A minibinder against a bacterial SCP2 domain-containing protein

The surface our binder covers has a helix with exposed hydrophobic side chains, then a glycine-rich turn, then a stretch bearing lysines. It belongs to a bacterial SCP2 domain-containing protein. Every structure here is computed, and every binding outcome is inferred from those structures, with nothing measured.

Target: MYENAKQVFEEKIATKIKTDPSKAKAIGALVVFHITGAQQGDWTLDCSKEPAILAEGGTEGAKVEVTMSEEDFVKLANGGLNPQMAFLGGKLKVKGDMGLAIKLGQILT

Starting binder: NLLIKKLKLLVKQTKKEAKYLEKEEDVSLKDVKKFYDRLKSMKENVENLKKSYPPYAKELKKYLKVIDKYIKKMKKLVKKKEKEENQ

Computed backbone of the complex, before any changes:
């Protein structure tokens, strides 16, 4: 089980984009994550590159921006929170292309 | 329909959390504000989804009515808790 957002990004997401690159390729765009809470931080997933590049830190020009608390983000990654339920329930905020945001859910779970 | 099922569950969860916050005396202002802000985020998300998916607009509108009801209730509770902290 993942304990924090850094583990989710560096272990789960990094592994997923390496072992199943088709999901990142389908997105094909720059994504920024805004993780809020006690250890808040931004992360960039650049799916416009092959292979996709994951980096700590934010950037401008993302086609999709996702904002989520660290607690909820970790819960989502551990299978304790469904992405659609998080969105509809206001635990996950999406700015930008909604279609790409739906595809992004396949990488996060 | 999976969307209707999810909306129905979220209504139930929203009602339950609101009732808890309204009835418990030692609920903090921070906890009430957190739920109030989440309700506002829910409203924004569902409004955007309704615009993007016209066939589901009727069901999403029902959910928005529930959200608006609890936004109003939580706004009152925030004001009540703020007065209590100023005593």

The binder's first helix lies against target Gln84, Met85 and Leu88. Its second follows the target from Phe87 to Lys93, and its third offers Tyr63 to the backbone of target Leu88. Each trial modifies the best design so far, which we call the parent.

1. Lys6Leu with Arg38Asp: a much worse predicted binder. Binder position 6 gives up its hydrogen bond to target Gln84 and adds contact with Leu88. Position 38 trades a hydrogen bond to the backbone of target Gly89 for a salt bridge with Lys91, but sits near the negative Asp72. Either substitution could be responsible, and we keep neither.

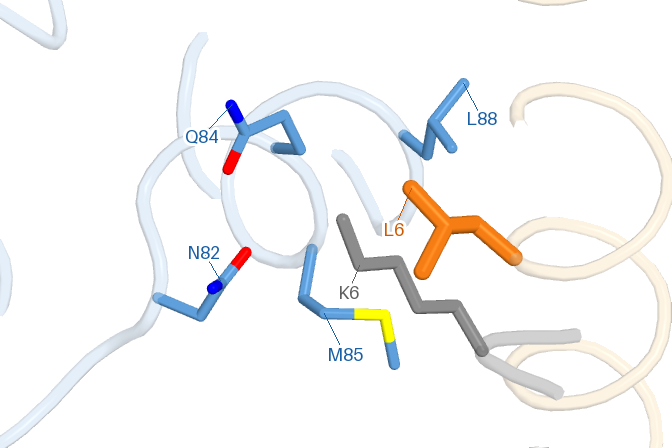
Lys6Leu beside target Gln84, Met85 and Leu88, with the old side chain gray, the new one orange and the target's residues blue. These views use one predicted model apiece and draw its polar contacts as dashes; some don't hold up in repeat predictions, and the text doesn't count them.

2. As for Gln13Trp with Met42Leu, the binder is predicted to end up binding much worse. In the parent, Gln13 grazes target Met85 and Met42 rests on the target's Gly89–Gly90 turn. The variant cannot be placed reliably, so we have no new contacts to interpret.

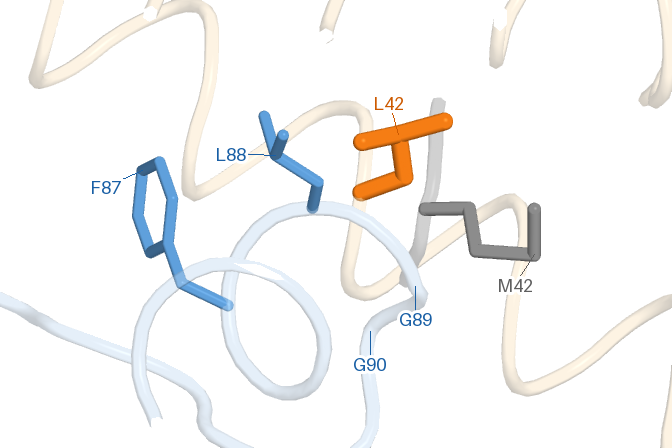
Met42Leu beside target Gly89 and Gly90.

3. Leu10Val with Glu24Asp makes the binder bind about the same, by prediction. The smaller Val10 still meets target Met85 and Leu88, while binder position 24 lies in a loop off the interface. Binder Glu44's salt bridge and Tyr63's hydrogen bond disappear, suggesting neither is indispensable. The parent stays.

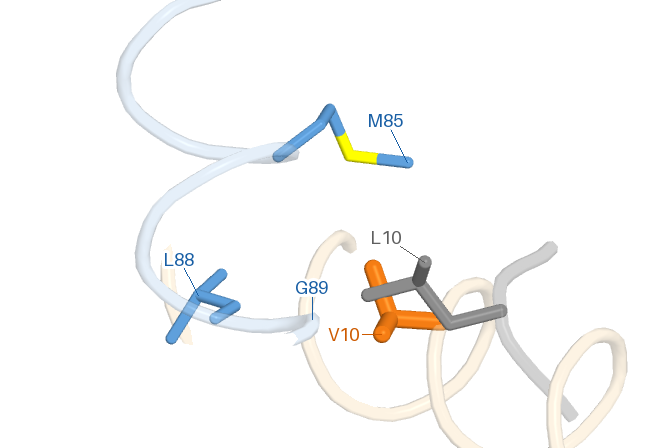
Leu10Val beside target Met85 and Leu88.

4. Leu10Tyr with Glu44Asp: no real change in predicted binding. Tyr10 covers target Met85 and Leu88 as leucine does, though binder Lys6 and Leu9 no longer sit against that methionine. Asp44, shorter but still negative, keeps the salt bridge to target Lys93. Both seem adequate replacements, but neither is carried forward.

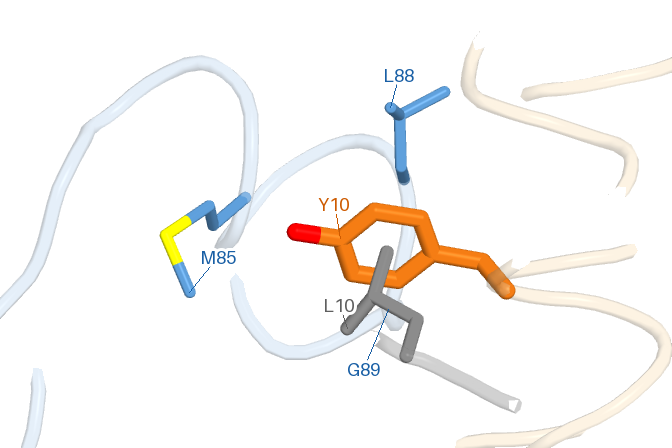
Leu10Tyr beside target Met85 and Leu88.

5. With Leu3Val and Leu49Met, the binder ends up binding far worse in the prediction. Both new side chains lean on target Leu88, and Met49 retains target Phe87. Binder Tyr63 loses its hydrogen bond, but trial 3 tolerates that, so the contacts leave this drop unexplained.

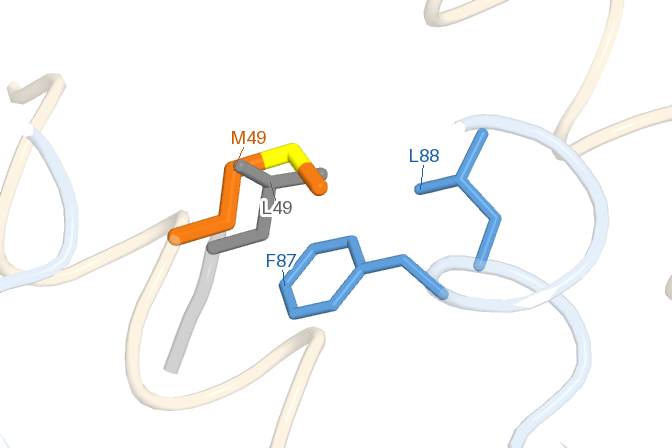
Leu49Met beside target Phe87 and Leu88.

6. Gln13Glu with Arg38Asp is expected to make the binder bind much worse. Asp38 again exchanges the hydrogen bond to target Gly89 for a salt bridge with Lys91. Position 13 loses its faint touch on target Met85, and binder Lys6, Leu7 and Leu9 each shed packing, so a loosened first helix may contribute.

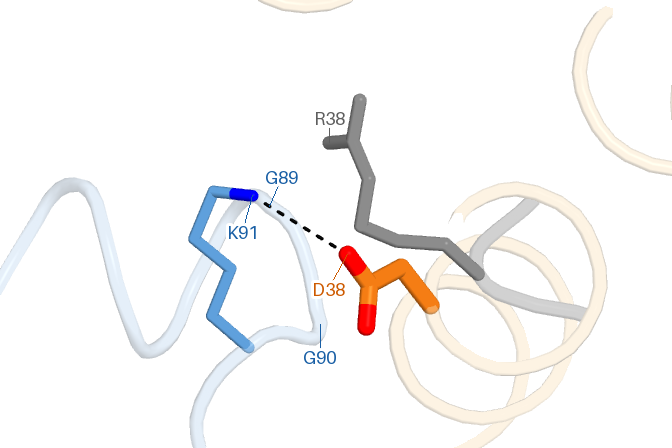
Arg38Asp beside target Gly89, Gly90 and Lys91.

7. Leu10Asn, Lys34Ile, Arg38Tyr and Tyr63Thr: a far worse predicted binder, with no dependable pose. A polar side chain replaces the leucine facing target Met85 and Leu88, and the residues that hydrogen-bond to the target backbone at Gly89 and Leu88 both change. Any of these could matter.

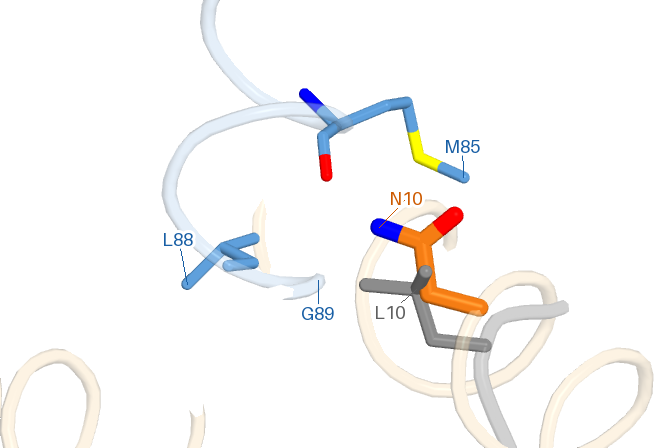
Leu10Asn near target Met85 and Leu88, with the variant laid onto the parent's pose.

8. As for Gln13Tyr with Tyr53Asn, modelled binding ends up much worse. The parent's residues only brush target Met85 and Ile102, respectively, yet the variant has no trustworthy placement. Such light contacts do not account for the result.

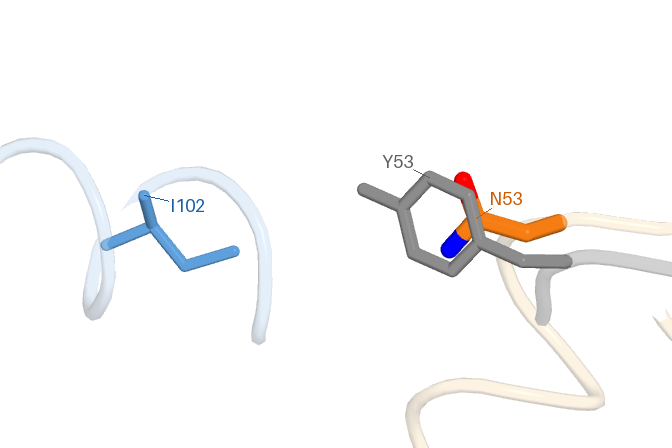
Tyr53Asn beside target Ile102.

9. Lys6Leu with Leu10Ala makes the binder bind better, by prediction. Leu6 lies against target Gln84 and Met85 without lysine's hydrogen bond, and Ala10 keeps target Leu88 while releasing Met85. Binder Asn45 adds a hydrogen bond to the backbone of target Val94, and binder Ser52 and Tyr63 gain packing. A hydrophobic residue at 6 and less bulk at 10 may let the helices settle together onto the target. This becomes the parent.

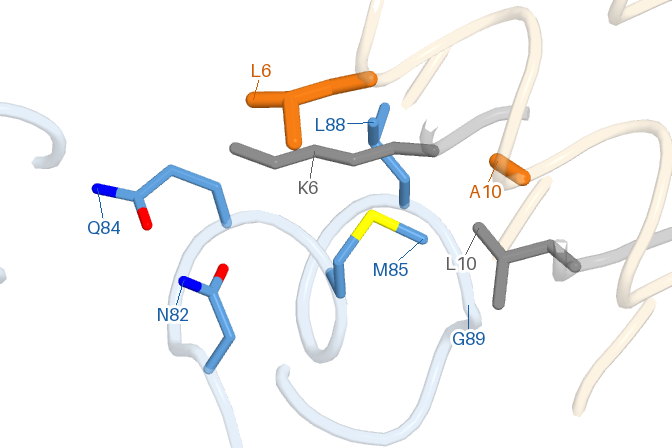
Lys6Leu and Leu10Ala beside target Gln84, Met85 and Leu88.

10. Asn1Ser, Arg38Gln, Met42Ala and Tyr53Phe: a much worse binder in the prediction. Gln38 lacks arginine's hydrogen bond to target Gly89, and both it and Ala42 merely skim the turn. Position 53 shifts from target Ile102 to Met98, while position 1 stays off the interface. A looser hold on the turn is one possible cause.

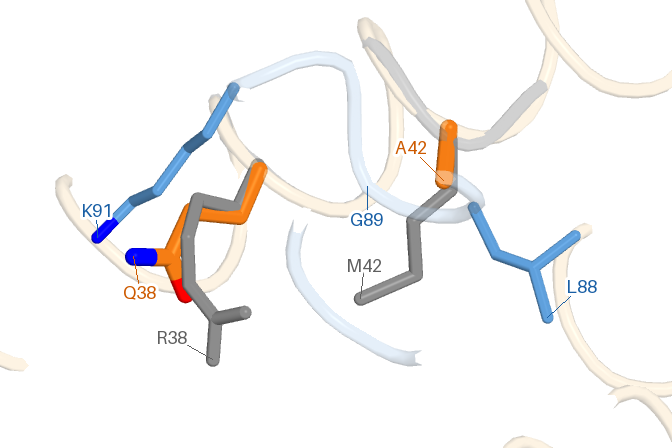
Arg38Gln and Met42Ala near target Leu88, Gly89 and Lys91, with the parent laid onto the new pose.

11. With Leu9Lys, Glu44Lys, Asn48Ser and Leu49Met, predicted binding ends up far worse. Reversing the charge at binder position 44 removes the salt bridge to target Lys93, and Lys9 brings a charge beside the target's hydrophobic Met85. Met49 leaves target Phe87 for Met98, which binder Ser48 hardly reaches. We cannot separate these effects.

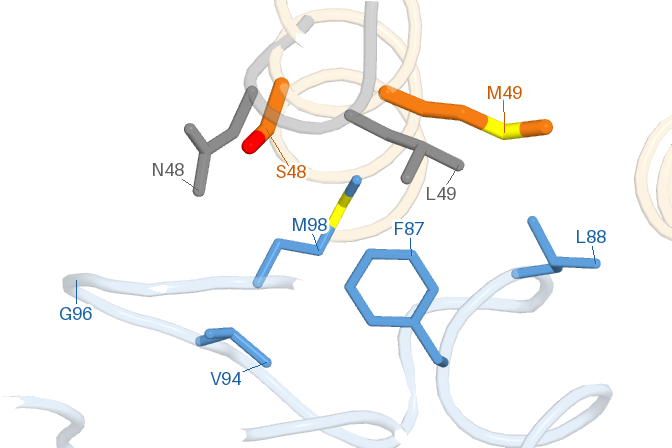
Leu49Met and Asn48Ser near target Phe87 and Met98.

12. Leu9Phe, Ala10Pro, Met42Phe and Tyr63Trp are predicted to make the binder bind much worse. No reliable pose emerges. Proline may disrupt the first helix, and the larger rings may crowd target Met85, Leu88 and Gly89, where the parent's side chains rest.

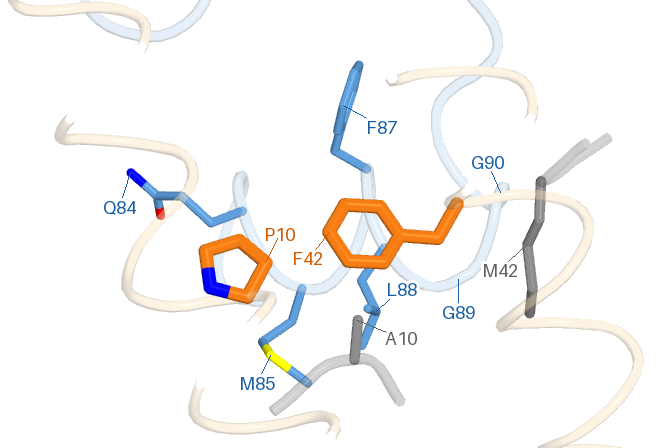
Met42Phe and Ala10Pro near target Met85, Leu88 and Gly89.

13. Arg38Gln, Met42Ala, Asn48Ala and Tyr53Phe: essentially no change in predicted binding. Here Gln38 preserves the hydrogen bond to target Gly89, and Ala42 stays against that glycine. Three substitutions are shared with trial 10, so they can be tolerated, perhaps when the turn remains held. Why the two poses differ is unclear. We keep the parent.

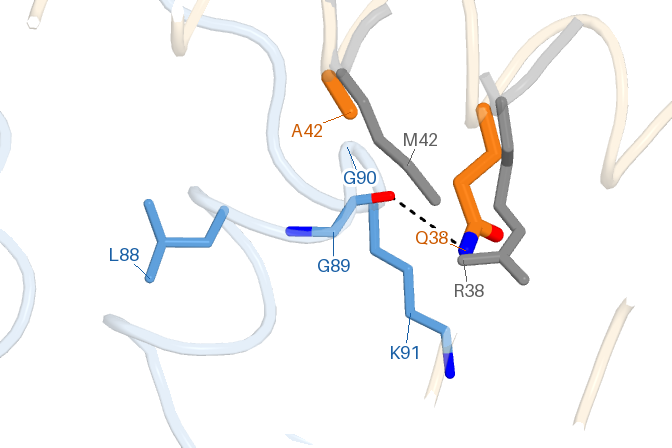
Arg38Gln and Met42Ala beside target Gly89, Gly90 and Lys91.

14. As for Glu17Lys with Arg38Asp, the binder is expected to end up binding worse. Asp38 swaps the hydrogen bond to target Gly89 for pairing with Lys91, again near Asp72. Position 17, previously out of contact, puts a positive charge near target Lys91. Repulsion may contribute, as may lost contacts with target Val94, Met98 and Ile102.

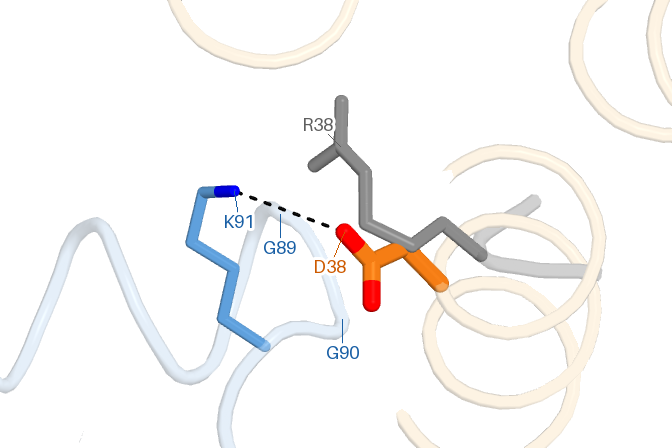
Arg38Asp beside target Gly89, Gly90 and Lys91.

15. Met42Asn, Asn45Met, Tyr53Phe and Tyr63Arg make the modelled binder bind far worse, and leave its pose uncertain. The parent's Asn45 hydrogen-bonds to the target backbone at Phe87, Leu92 and Val94. Methionine's side chain cannot do that, making it a plausible cause among the four.

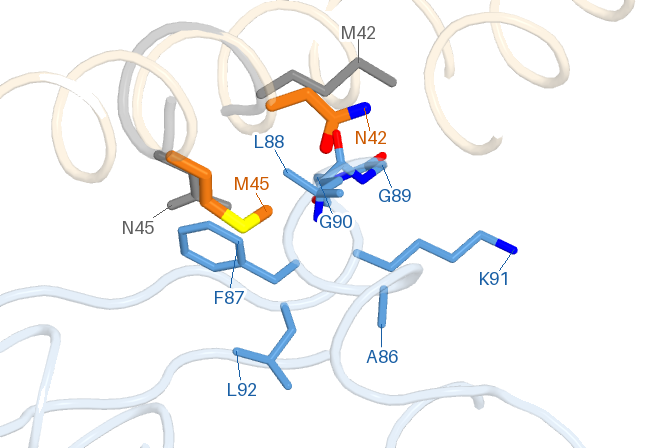
Asn45Met and Met42Asn near target Phe87, Gly89 and Leu92, with the variant laid onto the parent's pose.

16. Leu3Met, Arg38Asp, Ser41Thr and Asn48Met: a better predicted binder. Thr41 keeps target Gly90 and adds Lys93, Met48 gives target Met98 a hydrophobic partner, and Met3 grazes target Leu88. Binder Asp38 and Lys34 pair with target Lys91 and Asp72, respectively. Those salt bridges also appear in trials 1, 6 and 14, so the gain probably depends on the accompanying substitutions. All four pass into the new parent.

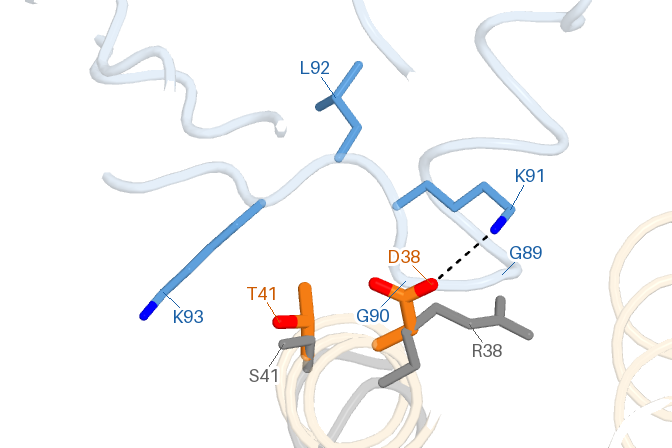
Arg38Asp and Ser41Thr beside target Gly90, Lys91 and Lys93.

17. With Leu7Ile and Asp38Ser, computed binding ends up worse. Ile7 retains the contact with target Leu88, but Ser38 scarcely reaches the turn, and the salt bridges to target Lys91 and Asp72 both vanish. That suggests aspartate is useful in this parent, although isoleucine's different shape could also matter.

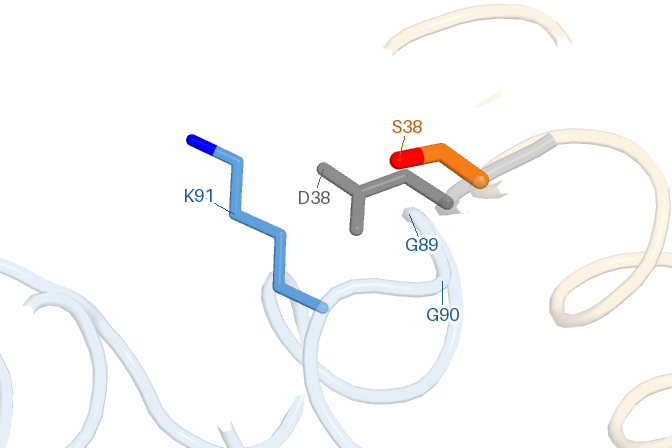
Asp38Ser beside target Gly89, Gly90 and Lys91.

18. Ala10Gln, Met42Phe, Glu44Asp and Asn45Ile make the binder bind much worse, by prediction. There is no credible pose to inspect. Isoleucine cannot reproduce Asn45's hydrogen bonds to target Phe87 and Leu92, and Phe42 may crowd target Leu88 and Gly89. Glu44Asp, tolerated in trial 4, is a less likely cause.

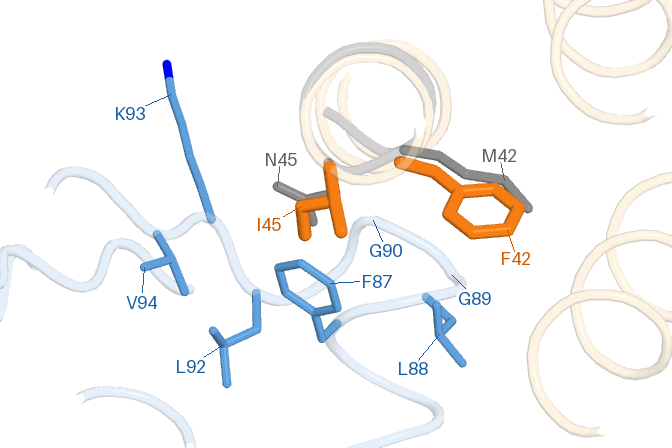
Asn45Ile and Met42Phe near target Phe87, Gly89 and Leu92, with the variant laid onto the parent's pose.

19. Glu17Lys with Tyr70Phe: no appreciable change in predicted binding. Lys17 again approaches the like charge of target Lys91, apparently at little cost, and binder position 70 makes no lasting contact with either ring. The parent stays.

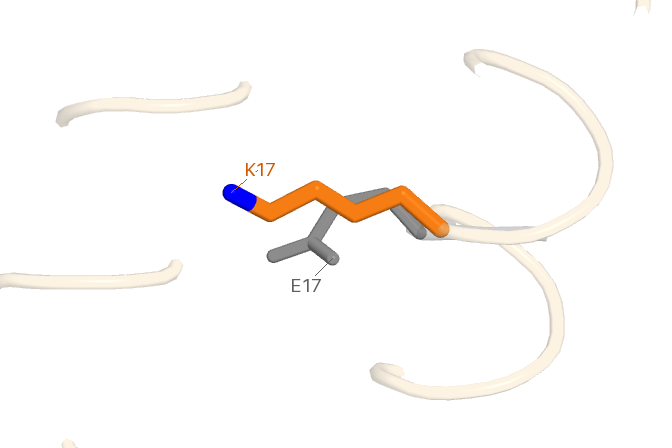
Glu17Lys, with no target residue close enough to be drawn.

The best design is the one from trial 16, carrying Leu3Met, Lys6Leu, Leu10Ala, Arg38Asp, Ser41Thr and Asn48Met. It is predicted to bind far better than the start, and its interface is modelled with confidence.

Final binder: NLMIKLLKLAVKQTKKEAKYLEKEEDVSLKDVKKFYDDLKTMKENVEMLKKSYPPYAKELKKYLKVIDKYIKKMKKLVKKKEKEENQ

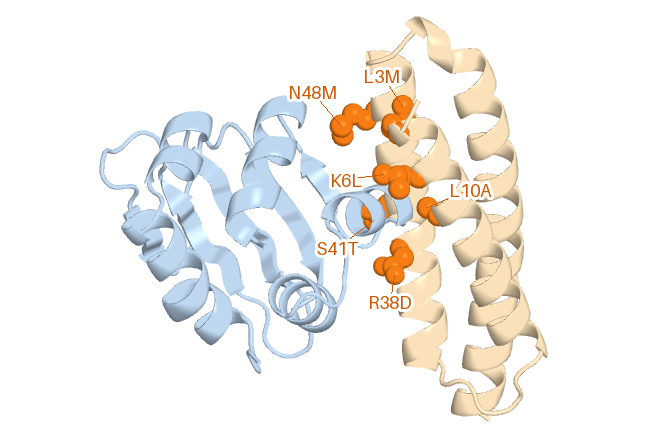
The final complex, with the target pale blue, the binder pale orange and the side chains that differ from the start as orange spheres.

So what does this target want? Against its Gln84, Met85 and Leu88, the predictions favor a hydrophobic first helix: leucines at binder positions 6, 7 and 9, with alanine at 10, where valine and tyrosine are also tolerated in the starting design. On the second helix, they favor Asn45 for hydrogen bonds to the target backbone, Thr41 and Met42 over the glycine turn, Met48 against target Met98, and Leu49 against target Phe87.

They also favor an acidic binder residue at 44 for target Lys93. Binder Asp38 and Lys34 complement target Lys91 and Asp72, but that arrangement comes with a predicted gain only alongside Met3, Thr41 and Met48. The predictions argue against replacing binder Asn45, and against methionine at 49, aromatic rings at 13 or 42, lysine at 44, and proline or an amide at 10. Each of these appears only with other substitutions, so these cautions remain inferences.